# A minibinder interface on DNA polymerase III subunit chi

The target is DNA polymerase III subunit chi: MSHVDFYILPGSQPDDRHQFACRLVEKAWHKGHRIHIHAESQAEAQRLDQLLWQFREDSFIPHRLQSDDSLKDTPVTIDWQTESLEHHNDVLINLAKAIPEQCTRFSRISEIVIQSPEVLATTREHYREYRELGFPPNTRDLRNRH

The starting minibinder is: MSEEERERRIRELIREIKKLAKELWELAKRNGGKWLPEVIELFFESEEVVKSRDIKKLEEFKERLEEFIRKHQ

All structures and binding outcomes described here are computer predictions, not measurements.

## Around target H30, W53 and F60

The first variant is I14->T + E47->T. Binder I14, in helix 1, rests against target E57, while binder E47, in helix 2, hydrogen-bonds to target H30, touches target F60 and lies near target E26. The modelled interaction gets stronger, and both substitutions are carried forward. T14 now meets target D58, T47 lies against target H30, and a salt bridge to target E57 passes from binder R53 to R15. Relief of repulsion from target E26 may help, although neither substitution is tested alone.

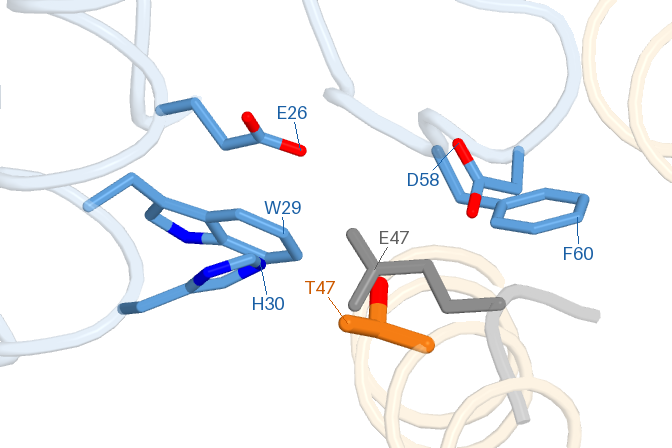
E47->T near target E26, H30 and F60, with the old side chain gray, the new one orange and target residues blue. Only one of the repeated predictions is pictured each time, with dashes for its possible hydrogen bonds; a bond that most other predictions lack is treated as absent in the text.

In W25->R + T47->D + V50->A, the outgoing tryptophan spans target W53, P62, H63, L71 and T74, the threonine touches target H30, and the valine touches target F60. This variant is far inferior by the score. R25 forms a salt bridge with target D49 but loses target P62 and T74, and D47 returns a negative charge to the vicinity of target E26. A flexible arginine probably cannot replace the broad indole surface.

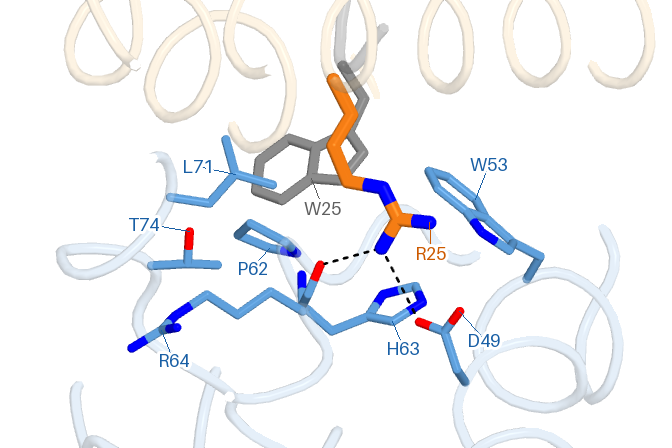
W25->R among target D49, W53, P62, H63, L71 and T74.

I17->L + A21->G alters two helix 1 residues that lie against target F60. The modelled interaction gets weaker. L17 still reaches that ring, whereas G21 only grazes target W53. Glycine removes a methyl group and tends to destabilize helices, and either effect could contribute.

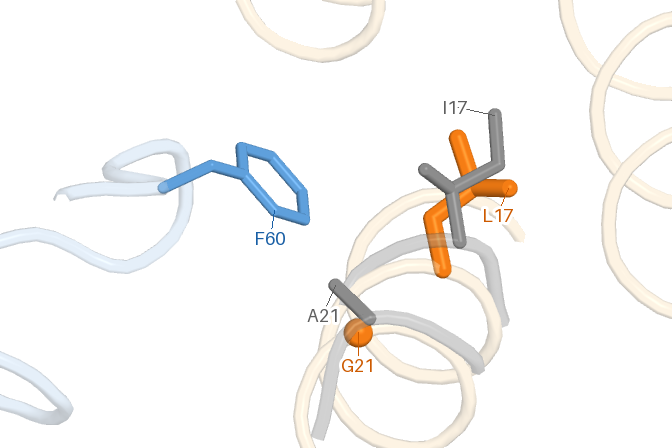
I17->L + A21->G beside target F60.

R15->G + F43->L replaces the arginine paired with target E57 and the helix 2 ring that contacts target W53, F60, I61 and P62. The variant is expected to be a much weaker binder. G15 makes no lasting contact, and L43 retains only target F60 and P62. The lost salt bridge and reduced nonpolar coverage are both plausible causes.

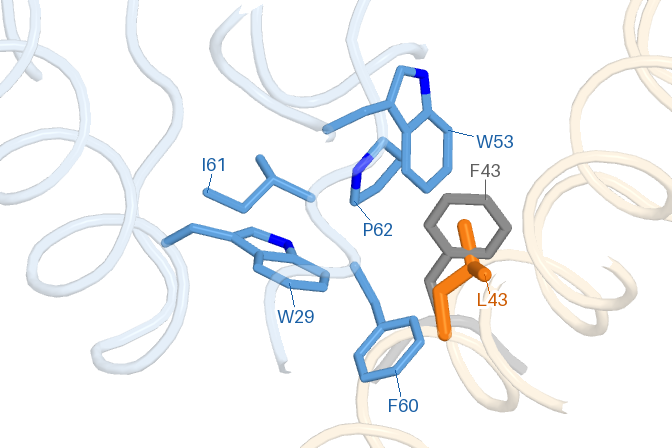
F43->L with target W53, F60, I61 and P62.

The residues replaced in K22->R + I40->H + T47->D touch, respectively, target W53, target P62 and P75, and target H30. The modelled interaction becomes much weaker. R22 keeps its partner, H40 loses target P75, and D47 hydrogen-bonds to target H30 close to target E26. Added polarity may be costly in this combination, but these modest changes do not readily explain so large a drop.

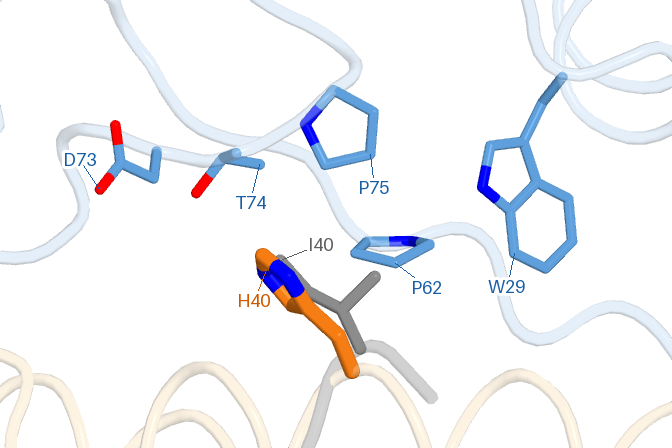
I40->H near target P62, T74 and P75.

## The target loops at R56–P62 and S70–P75

K18->L + L36->M + F44->Y involves helices 1 and 2. Binder K18 hydrogen-bonds to the target backbone at W53, R56, E57 and S59; L36 touches target L71 and D73; and F44 touches target W29 and H30. By the score, the result is far inferior to the best design so far. Y44 gains hydrogen bonds to target W29, M36 keeps only target L71, and L18 stays in contact without hydrogen bonding. A likely cost is the loss of lysine's ammonium group, which suits a cluster of backbone carbonyls.

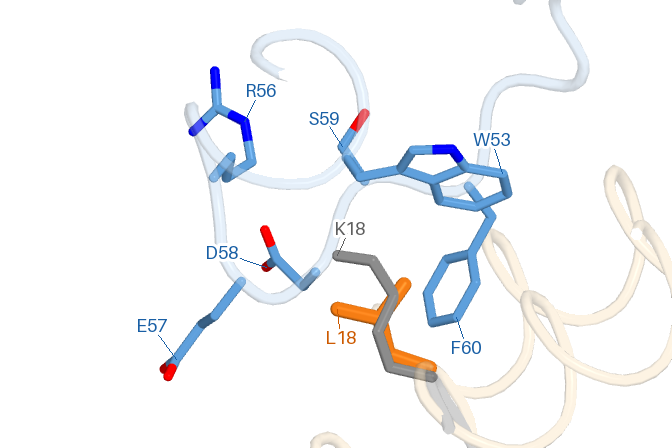
K18->L with target W53, R56, E57, S59 and F60.

In K29->V + L36->K + T47->M, the original lysine and leucine share target L71, the leucine also meets target D73, and the threonine meets target H30. A much weaker binder is expected. No reliable bound arrangement emerges, so the new contacts are unknown. Placing a charge beside nonpolar target L71 is one possible liability.

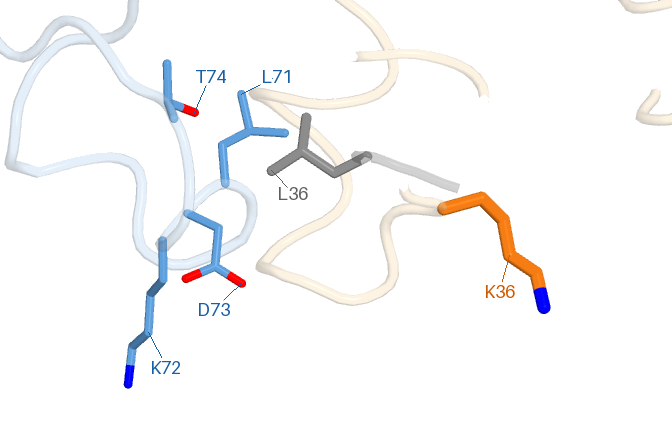
L36->K, overlaid on the earlier design's pose, near target L71 and D73.

I17->K + A21->M puts longer side chains at two positions bordering target F60. The modelled interaction weakens greatly. M21 still touches the ring, but K17 scarcely does, and binder I40 loses target P62. Charge and extra bulk may disturb the fit around the target's phenylalanine.

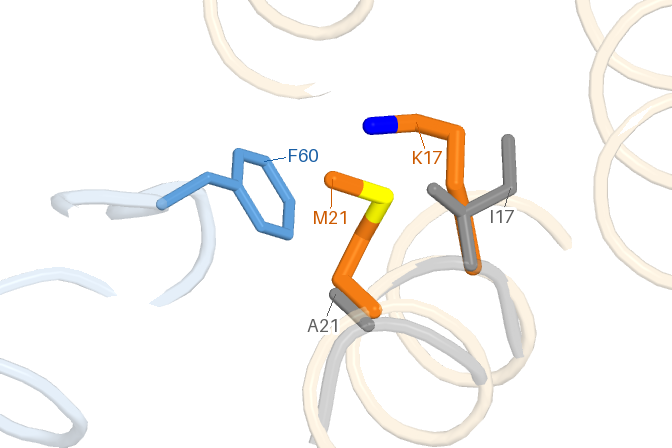
I17->K + A21->M around target F60.

K18->D + K29->Y + I40->L changes the backbone-binding lysine, the lysine against target L71, and the isoleucine against target P62 and P75. The variant is far inferior by the score and cannot be placed on the target with confidence. Aspartate cannot donate the hydrogen bonds that binder K18 supplies, which offers a plausible but unisolated cause.

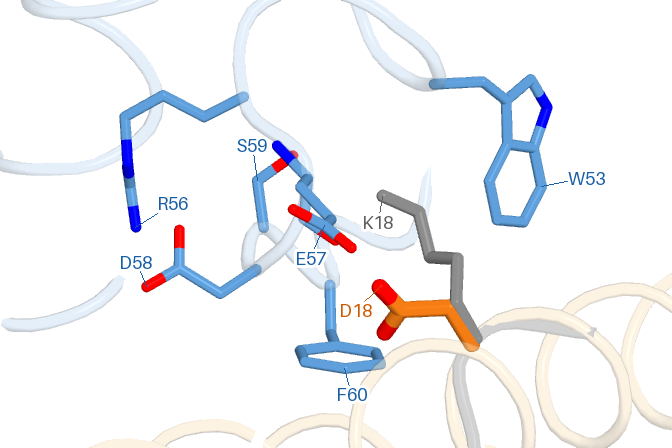
K18->D, overlaid on the earlier design's pose, near target W53, E57, D58 and S59.

In K18->A + G33->Y + I40->F, the same K18 and I40 are replaced along with a binder loop glycine whose backbone hydrogen-bonds to that of target S70. The modelled interaction is much weaker, and the binder's placement is again uncertain. Alanine lacks the lysine's hydrogen-bonding group, and the two new rings may also be hard to accommodate.

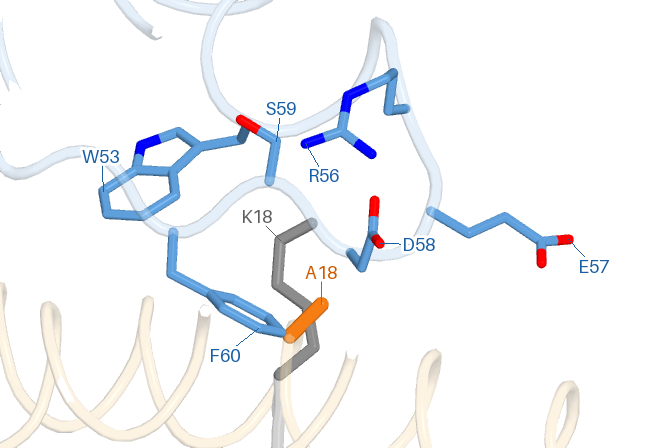
K18->A with target W53, R56, E57 and S59.

I17->A + T47->D + E60->R affects residues touching target F60 and H30, plus binder E60 in helix 3, which has no persistent target contact. This is expected to be a far weaker binder. A17 and D47 keep their partners and R60 remains off the interface, so the contacts explain little. A smaller nonpolar surface at position 17 may contribute.

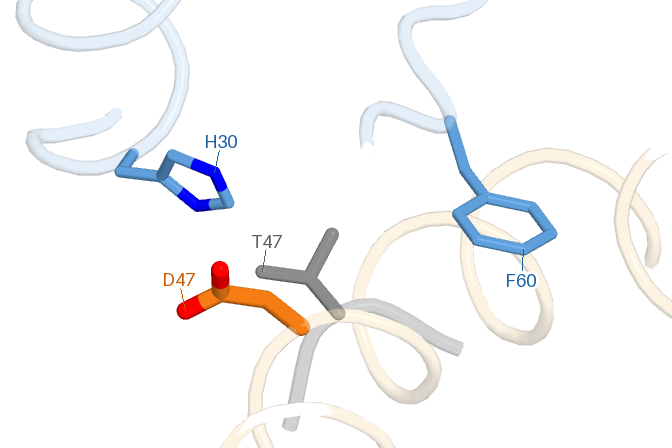
T47->D beside target H30 and F60.

K18->L + K22->R exchanges two lysines that lie against target W53, the first also bonding to the target backbone. The modelled interaction gets much weaker. R22 preserves its contact, and L18 touches target W53 and F60 but makes no hydrogen bonds. Together with the other replacements of K18, this suggests that nonpolar contact cannot stand in for those bonds.

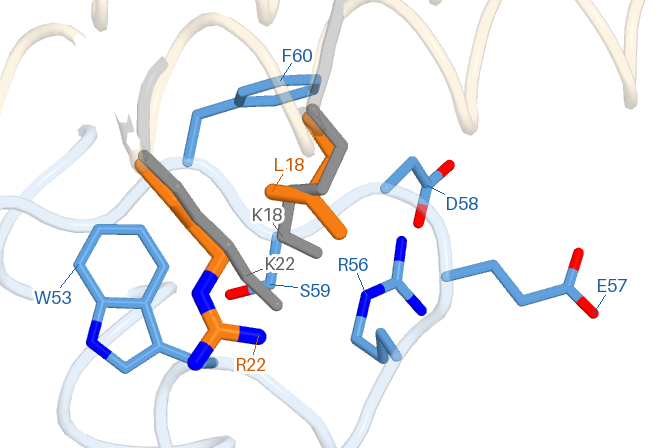
K18->L + K22->R with target W53, R56, E57, S59 and F60.

## Binder helix 2 and its neighbors

Before the substitutions A21->I + L36->S + V50->Y, the alanine and valine touch target F60, and the leucine touches target L71 and D73. The variant proves far inferior by the score. I21 has no stable contact, S36 only brushes its partners, and Y50 hydrogen-bonds to target D58 instead of meeting target F60. The new polar bond apparently fails to repay the lost nonpolar contact.

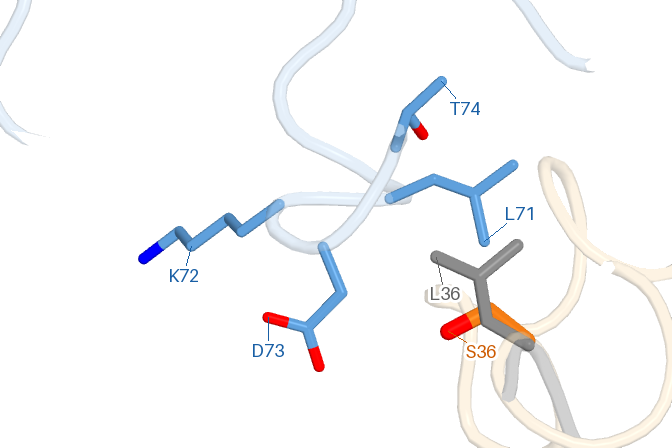
L36->S near target L71, D73 and T74.

K29->M + F44->Y + S46->L replaces residues lying against target L71, target W29 and H30, and target F60, respectively. The expected result is a much weaker binder. M29 and L46 keep their partners, and Y44 hydrogen-bonds to target W29 but leaves target H30. Binder A21 also loses target F60, suggesting that the larger L46 may crowd that ring's site.

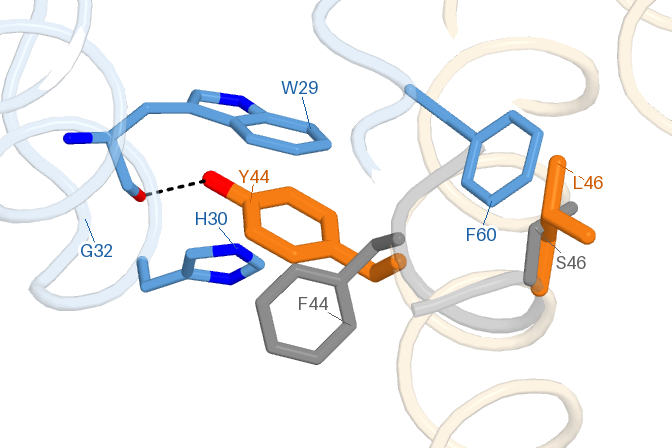
F44->Y + S46->L with target W29, H30 and F60.

In K22->R + S46->A + V50->A, the lysine initially rests on target W53, and the serine and valine on target F60. The modelled interaction gets stronger, and all three substitutions join the best design so far. R22 and A46 retain their contacts, while A50 only skims target D58 and F60. No substantial new contact explains the gain. Alanine favors helices and gives position 46 a small nonpolar surface beside the ring, but the individual contributions are unresolved.

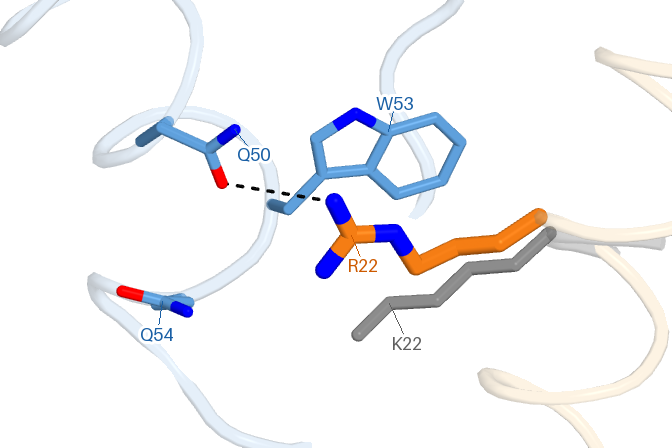
K22->R beside target Q50, W53 and Q54.

E16->D + I17->S + I40->H is made on this updated design. Binder E16 has no steady partner, I17 touches target F60, and I40 touches target P62 and P75. The variant is inferior by the score. D16 stays off the interface and S17 and H40 keep the same partners, although binder F43 loses target I61. Serine may cover the ring less well, and both it and aspartate are poorer helix formers.

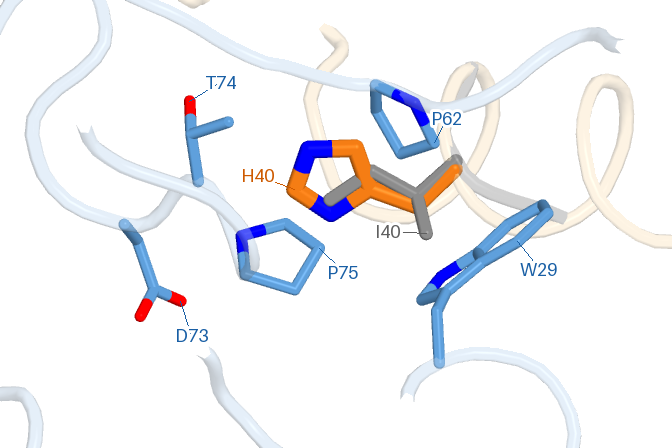
I40->H with target P62, D73 and P75.

P37->K + I40->H + T47->D changes a proline with no regular target contact, the isoleucine on target P62 and P75, and the threonine on target H30. The modelled interaction is essentially unchanged, and the substitutions are not retained. K37 remains unengaged, H40 adds target T74, and D47 hydrogen-bonds to target H30 and the backbone of target F60. Binder K51 pairs with target E26, while binder F43 loses target F60 and I61. Gains may balance losses, so the effects of H40 and D47 appear to depend on context.

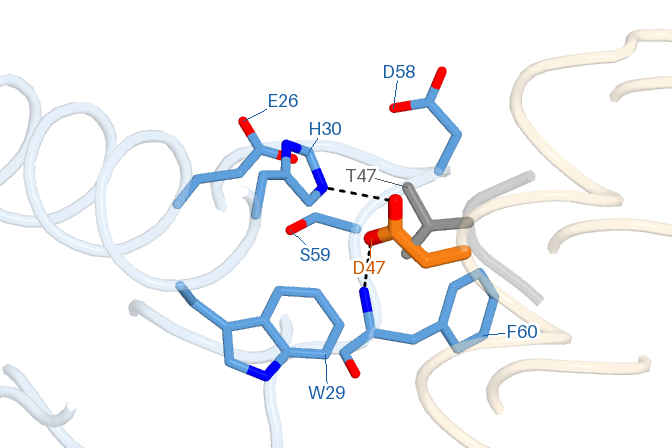
T47->D among target E26, W29, H30 and F60.

## The interface as a whole

The best design overall carries I14->T + K22->R + S46->A + E47->T + V50->A: MSEEERERRIRELTREIKKLARELWELAKRNGGKWLPEVIELFFEATEVAKSRDIKKLEEFKERLEEFIRKHQ

It is expected to be a much stronger binder than the starting design, and its interface is predicted with confidence.

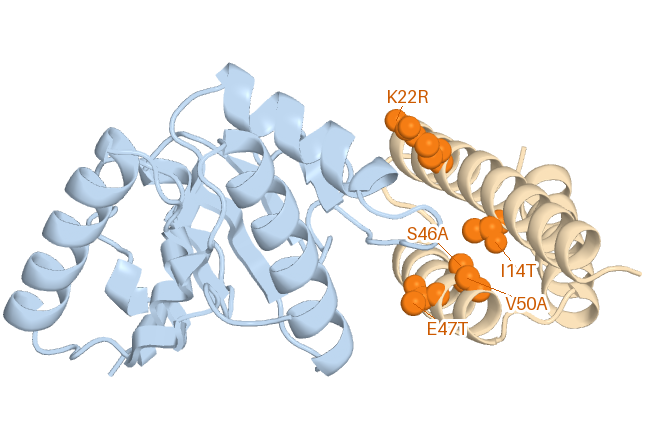
The final complex, with the target pale blue, the binder pale orange and side chains that differ from the start as orange spheres.

The predictions favor a binder that surrounds target F60 with close-fitting nonpolar groups: isoleucine at 17, phenylalanine at 43 and alanines at 21 and 46. They also favor lysine at 18 to hydrogen-bond to the target backbone, tryptophan at 25 to span target W53, P62 and L71, and arginine at 15 to pair with target E57. At the edges, the preferred design keeps hydrophobic L36, I40 and F44, has arginine at 22 against target W53, and places a neutral threonine at 47 against target H30.

The predictions disfavor variants that replace binder K18, give up the rings at 25 or 43, put small or charged residues at 17, put polar ones at 36, or add bulk at 21, 46 or 50. An acid at 47, near target E26, looks risky unless other contacts compensate. Because every variant combines substitutions, each of these positional preferences remains an inference.